The target is a retrotransposon gag domain-containing protein from Aromia moschata, or possibly one domain of it: MERKLEDTKRQVQREILENIERLGDQLHRQALQILQSIPEEQQNDYNRITEALEIRYGHKYHQVYQSQVKSRQQRTNESLQEYEADIERLIHLAYLQAPKEFLEQIGIQTFIDGLLDTEMQLALRFGRHAKISDALEAALEFKAAKEAL

The starting design is a 94-residue minibinder: SEEKEAIKKEIEEKEAELLAKAAVNKEVVGELLDAMDEFVAVAQNKSMDRKDRMARLKELAEKELELGDDIADRALDQLDIINQLDELEEELNA

In silico complex, binder last:
Amino acid sequence: MERKLEDTKRQVQREILENIERLGDQLHRQALQILQSIPEEQQNDYNRITEALEIRYGHKYHQVYQSQVKSRQQRTNESLQEYEADIERLIHLAYLQAPKEFLEQIGIQTFIDGLLDTEMQLALRFGRHAKISDALEAALEFKAAKEAL
Amino acid sequence: SEEKEAIKKEIEEKEAELLAKAAVNKEVVGELLDAMDEFVAVAQNKSMDRKDRMARLKELAEKELELGDDIADRALDQLDIINQLDELEEELNA
């Protein structure tokens, strides 16, 4: 029951992201096919249409990735490195063109807030981290120290 | 206990809701892909009057925007149900 529910949740999440990527790819192919099929003097009308589609799709799907960032938690079978890498991927998709400092602060907050080990989470909240890689390093040091005990 | 059985029942109902919404979303994605295919076909239809062709392409583009927004809204709804399931699981195991 619980494993089936977790599989269901992960499959639905994967399908959402796969659909977003597939539709973006298809929109790009649509634009390319039109350029290949339409005489150059007519292409401006089509280019305006496809540009409007690409802008609107990008804006709306950032909101989906932002929701993913807000809900991201480390999984029981997920390493700290895998968890951190996925947060970096999600944040760049959620906040295109955002300043580097903003992305690092959101990344650090997301990483710490979603840690499975609550003792590790508490320890990292008292640290000062300039980059998400600093938080990952601290988490790995905490893990190594805890395992030595 | 009666409390844990009520939570388990709510989880089952939310999971069924999630799967149903995911299935509908797959259908909407198919509709969008069909509209994208029609857009290309209309753009390539040399027997169609150019004014009529451009008007149809704008209509299809508006449909693609509406379907895209619908798919994104449905995705957020599904993610919200997943968050509710996570909360119910925490309550069950408390």

The site is largely helical. Along it, the target presents nonpolar and aromatic residues, including V12, I16, L23, L27, I34, Y46, L53 and Y57, among polar ones such as K9, Q30, R56 and K60. Two binder helices lie against this surface. Every structure and outcome here is an in silico prediction, based on a model's assessment of the interface. Each mutant is compared with its parent, the best design so far, and all changes are made in the binder.

## M36W+A43F

Predicted affinity falls with M36W+A43F, both in the first helix. M36 rests against the target's L23, Q26 and L27, whereas tryptophan keeps Q26 and trades the leucines for Q30. F43 reaches the target's I34, S37 and I38, but binder V40 loses Q30 and Q33. Leaving the leucines may be costly, although the two changes cannot be separated.

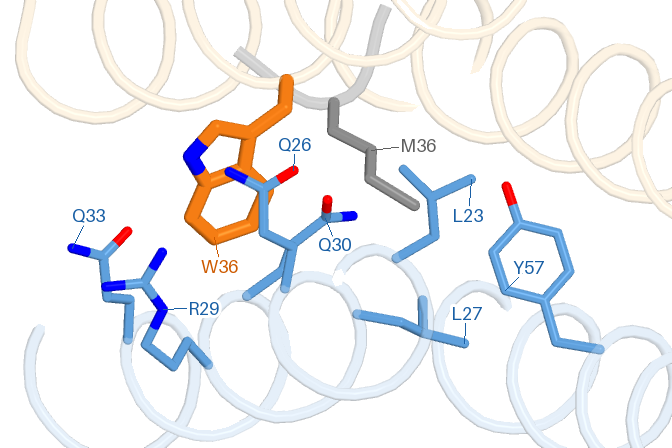
M36W near the target's L23, Q26, L27 and Q30, with the old side chain gray, the new one orange and target residues blue. Here and below, any dashes link polar atoms that lie close in one sampled model; the text counts only contacts that most of the models share.

## E64M

E64M, in the second helix, is computed to be favorable. Methionine gives up the glutamate's hydrogen bond to target Q30, keeps contact with L53 and adds a backbone hydrogen bond to Y57. Binder D37 now bonds to Q30 instead. An uncharged side chain probably suits the neighboring leucine better, and this mutant becomes the parent.

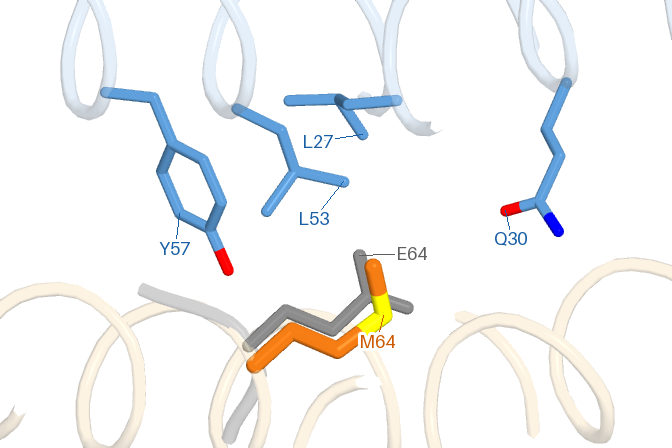
E64M among the target's L27, Q30, L53 and Y57.

## E15M

E15M leaves predicted affinity about the same. In the first helix, methionine retains contact with target L5 and replaces a hydrogen bond to T8 with nonpolar contact. The exchange appears even, and the parent stays.

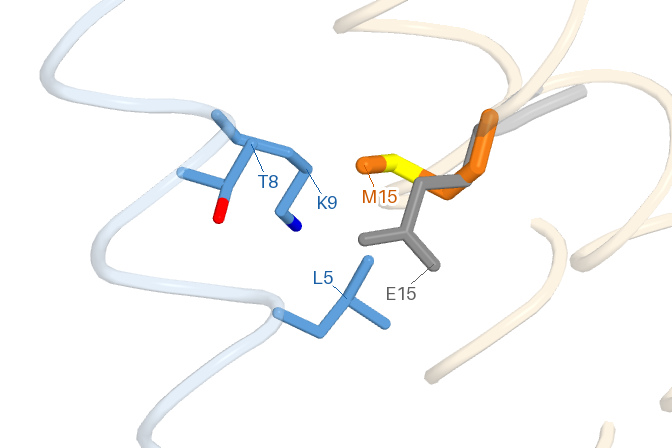
E15M beside the target's L5, T8 and K9.

## N83D

N83D is computed to be neutral and is not kept. Asparagine and aspartate both only graze target S71 from the second helix, so the added charge probably has little to act on.

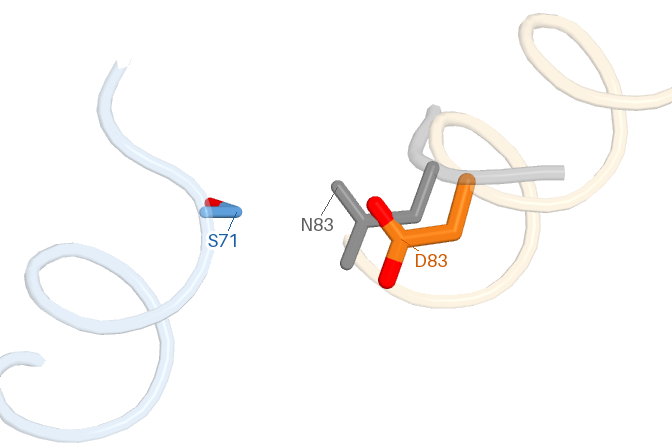
N83D near the target's S71.

## L65F+N83D

With L65F+N83D, predicted affinity again holds level. Phenylalanine preserves the leucine's contacts with target L53 and R56 and adds A52, while D83 remains marginal. Since N83D alone is neutral, the larger ring seems tolerated but unrewarded.

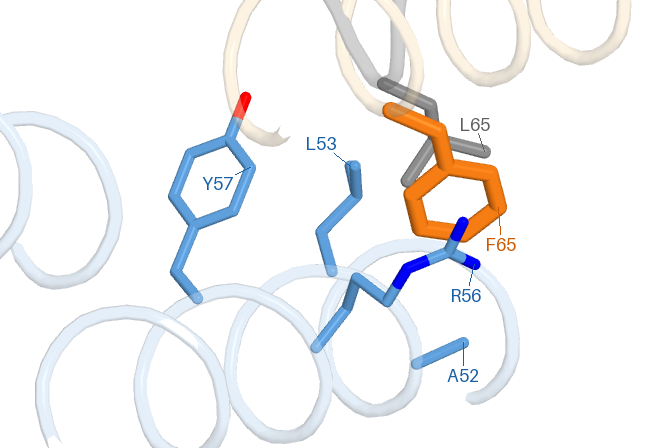
L65F against the target's A52, L53 and R56.

## A61K

Predicted affinity rises with A61K. Alanine, in the second helix, reaches only target L53, while lysine also meets I49. No salt bridge appears, so the gain plausibly comes from the slender hydrocarbon stem of lysine lying along these nonpolar residues. A61K joins E64M in the parent.

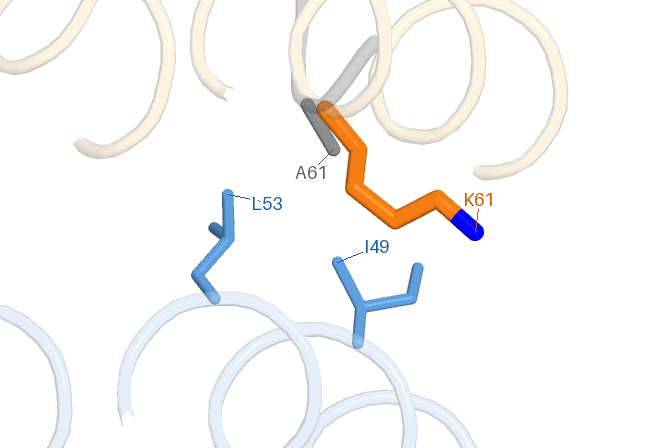
A61K beside the target's I49 and L53.

## N25F+E27A

The first-helix pair N25F+E27A is computed to be unfavorable. F25 settles against target I16 and N19, where asparagine only brushed N19, and binder K26 gains a salt bridge to target E15. Position 27 has no lasting contact in either form. These contacts do not explain the decline.

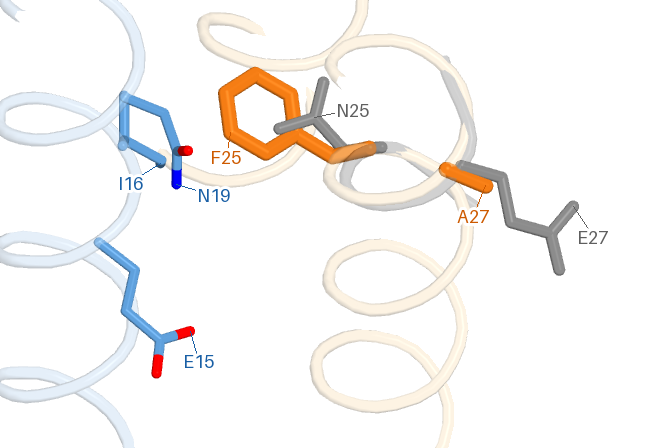
N25F+E27A with the target's E15, I16 and N19.

## G68W+A72F

G68W+A72F raises predicted affinity. Glycine scarcely reaches the target, but W68 lies against its L23, L27 and Y57. Where A72 touched target K60 and Y61, F72 meets I20, Y57, K60 and V64. The rings, a turn apart on the second helix, seem to cover nonpolar surface that the small residues left open. Neither can be credited alone, and both are carried forward.

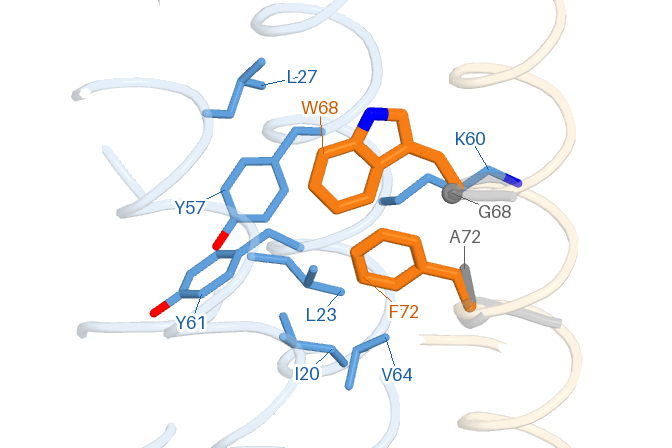
G68W+A72F amid the target's I20, L23, L27, Y57, K60 and V64.

## L79A

Predicted affinity falls sharply with L79A. The second-helix leucine sits among target Q13, I16 and Q68, whereas alanine loses them and only skims S67. The shorter side chain probably leaves a gap over I16.

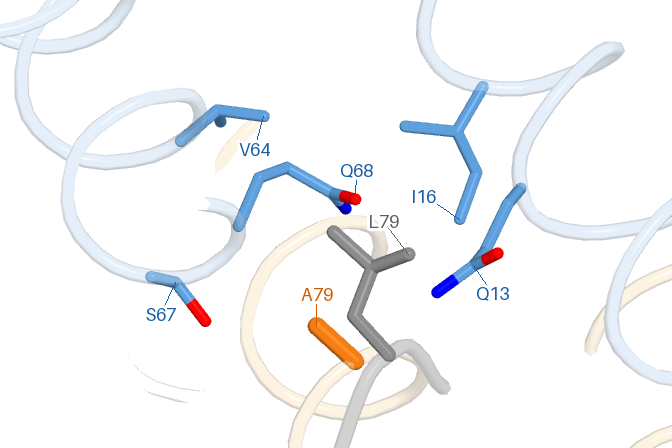
L79A near the target's Q13, I16, S67 and Q68.

## Q78W+N93D

Q78W+N93D is computed to be unfavorable. Tryptophan touches target I16, as glutamine did, but its binder neighbor L79 loses Q13 and I16. Near the binder's C-terminus, D93 puts a negative charge close to target E2. Either disturbance of L79 or charge repulsion could be responsible.

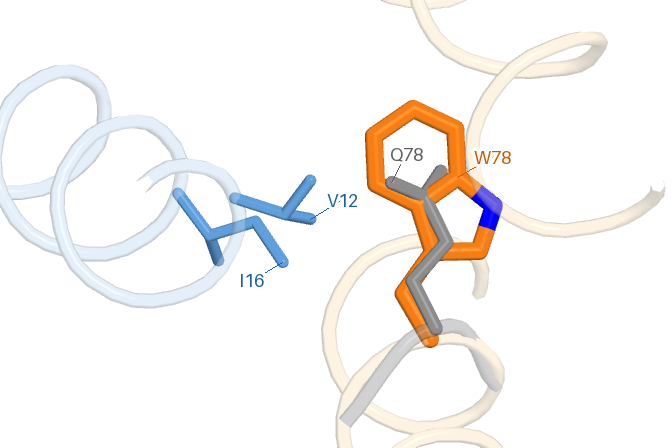
Q78W beside the target's V12 and I16.

## L79K

L79K brings a large fall in predicted affinity. Lysine keeps target Q68 and hydrogen-bonds to S71, but abandons Q13 and I16, and binder N83 loses its own bond to S71. Taken with L79A, this suggests that the position needs nonpolar bulk against I16, which length alone does not supply.

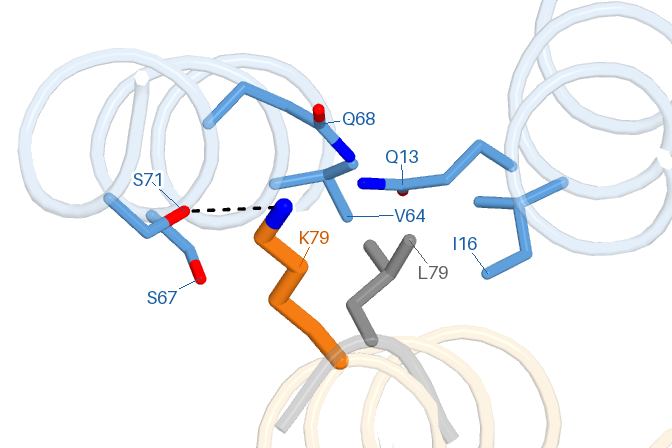
L79K among the target's Q13, I16, Q68 and S71.

## F72L

Predicted affinity falls when F72L is introduced. Leucine holds target K60 and V64 but misses I20 and Y57, and binder W68 slips off L27. This single change suggests that the phenylalanine ring matters, both for its reach and perhaps for positioning the tryptophan.

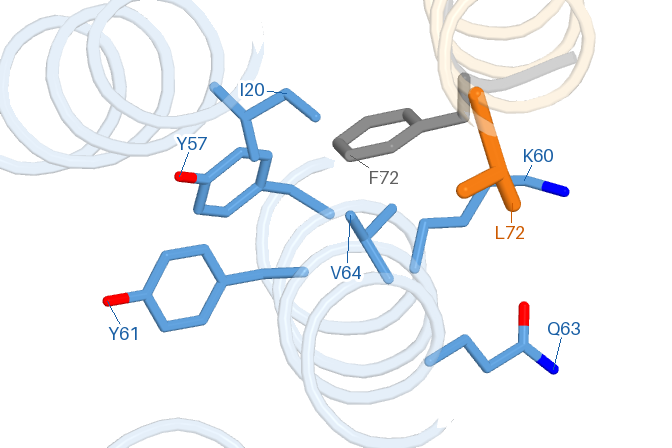
F72L with the target's I20, Y57, K60 and V64.

## N93S

N93S makes no appreciable difference to predicted affinity, so the parent is retained. Asparagine has only a glancing contact with target E2, and serine has none that persists, consistent with a position at the fringe of the site.

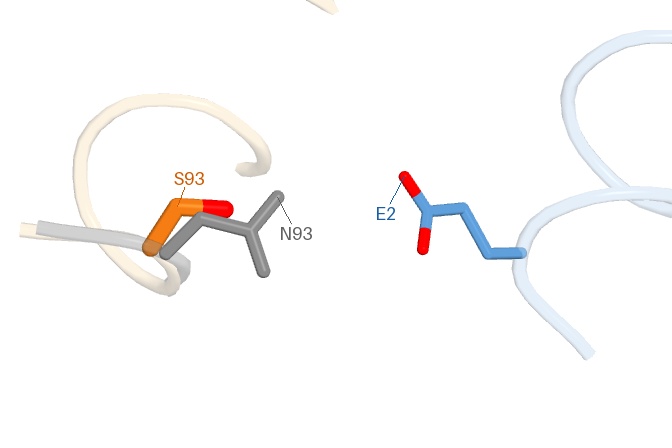
N93S near the target's E2.

## L65A+D69N

The second-helix combination L65A+D69N lowers predicted affinity. Alanine keeps target R56 but loses L53, and neutral N69 forfeits the aspartate's salt bridges to R56 and K60. Both nonpolar cover and charge pairing are removed, so either could account for the result.

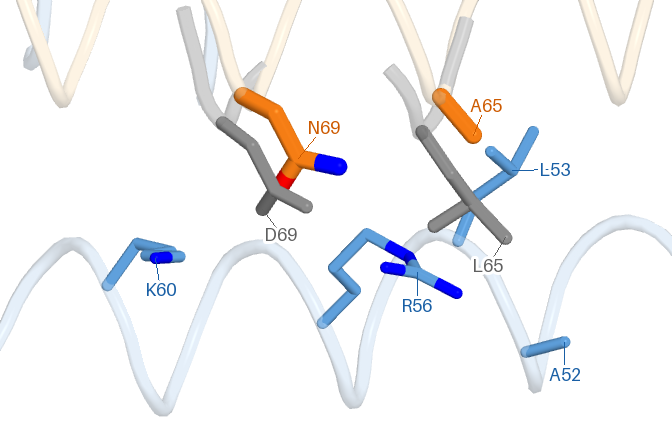
L65A+D69N opposite the target's L53, R56 and K60.

## L32H+A43K

L32H+A43K is computed to be strongly unfavorable. In the first helix, the more polar H32 all but loses the leucine's contact with target L23. K43 keeps target I34, exchanges Y46 for I38 and hydrogen-bonds to S37, while binder D37 and V40 detach from Q30. Uncovering L23 and crowding near I34 are both plausible causes.

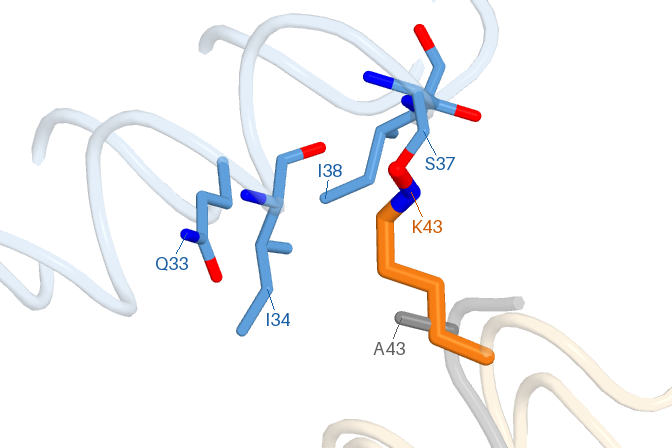
A43K near the target's I34, S37 and I38, with the old binder laid onto the new pose.

## F39R

Predicted affinity falls with F39R. The first-helix phenylalanine lies against target I34 and I49. Arginine keeps I34, hydrogen-bonds to Q30 and Q42 and forms a salt bridge with D45, but loses I49. The polar gains apparently fail to repay the loss of a ring between the isoleucines.

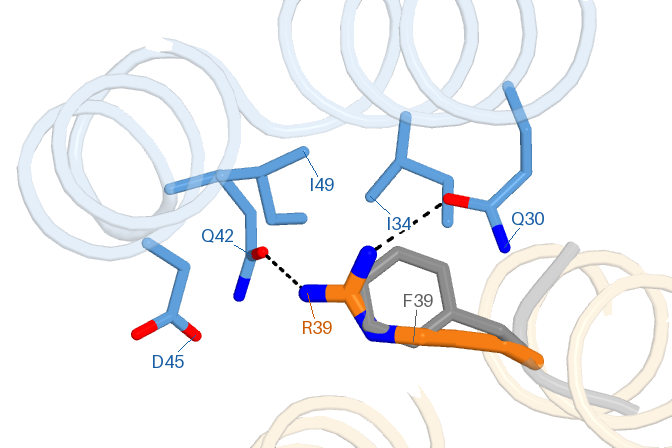
F39R among the target's Q30, I34, Q42, D45 and I49, with the old binder laid onto the new pose.

## K61W

K61W causes a steep fall in predicted affinity. Tryptophan keeps target I49 but leaves L53 for L27, Q30 and A31. Binder F39 loses I49, and D37 and V40 lose Q30. The position seems to accommodate a slim extension beyond alanine, whereas a broad ring displaces its neighbors.

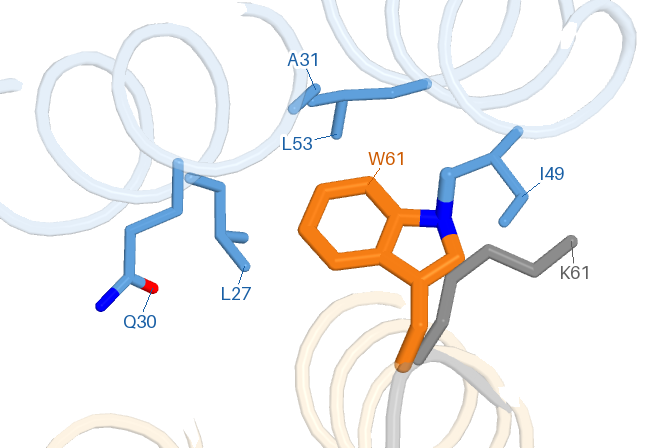
K61W among the target's L27, Q30, A31, I49 and L53, with the old binder laid onto the new pose.

## The resulting design

The best design overall carries A61K+E64M+G68W+A72F, all in the second helix. Its interface is modelled with confidence, and its predicted affinity is far above that of the start.

Its sequence is: SEEKEAIKKEIEEKEAELLAKAAVNKEVVGELLDAMDEFVAVAQNKSMDRKDRMARLKELKEKMLELWDDIFDRALDQLDIINQLDELEEELNA

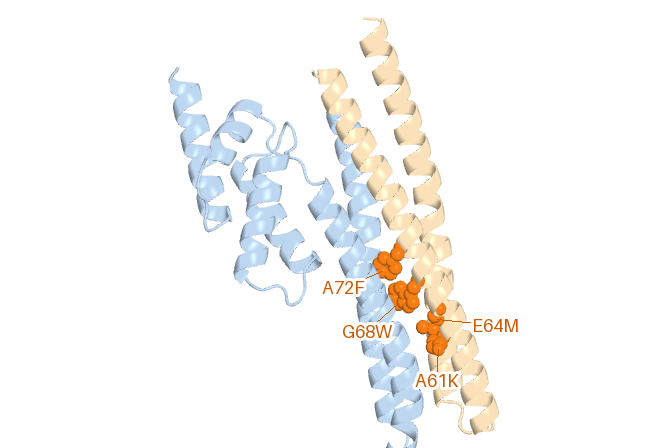
The final complex, with the target pale blue, the binder pale orange and side chains that differ from the start as orange spheres.

The predictions favor broad nonpolar coverage of the target's helices. Binder L79 is favored over a small or charged residue against target I16, and aromatic rings at binder positions 68 and 72 together cover target I20, L23, L27, Y57 and V64. Beside target L53, the preference is for long, flexible side chains, with lysine at binder position 61 and methionine at 64. Binder F39 suits target I34 and I49. Binder L32, M36, L65 and D69, the last paired with target R56 and K60, also appear worth keeping, though that evidence comes only from combined changes.

The predictions disfavor a bulky ring at binder position 61, a leucine in place of the ring at 72, and trading nonpolar contact for polar bonds at 39 or 79. Enlarging position 43 is suspect, though never tested alone, and the single substitutions tried at 15, 83 and 93 offer no computed gain.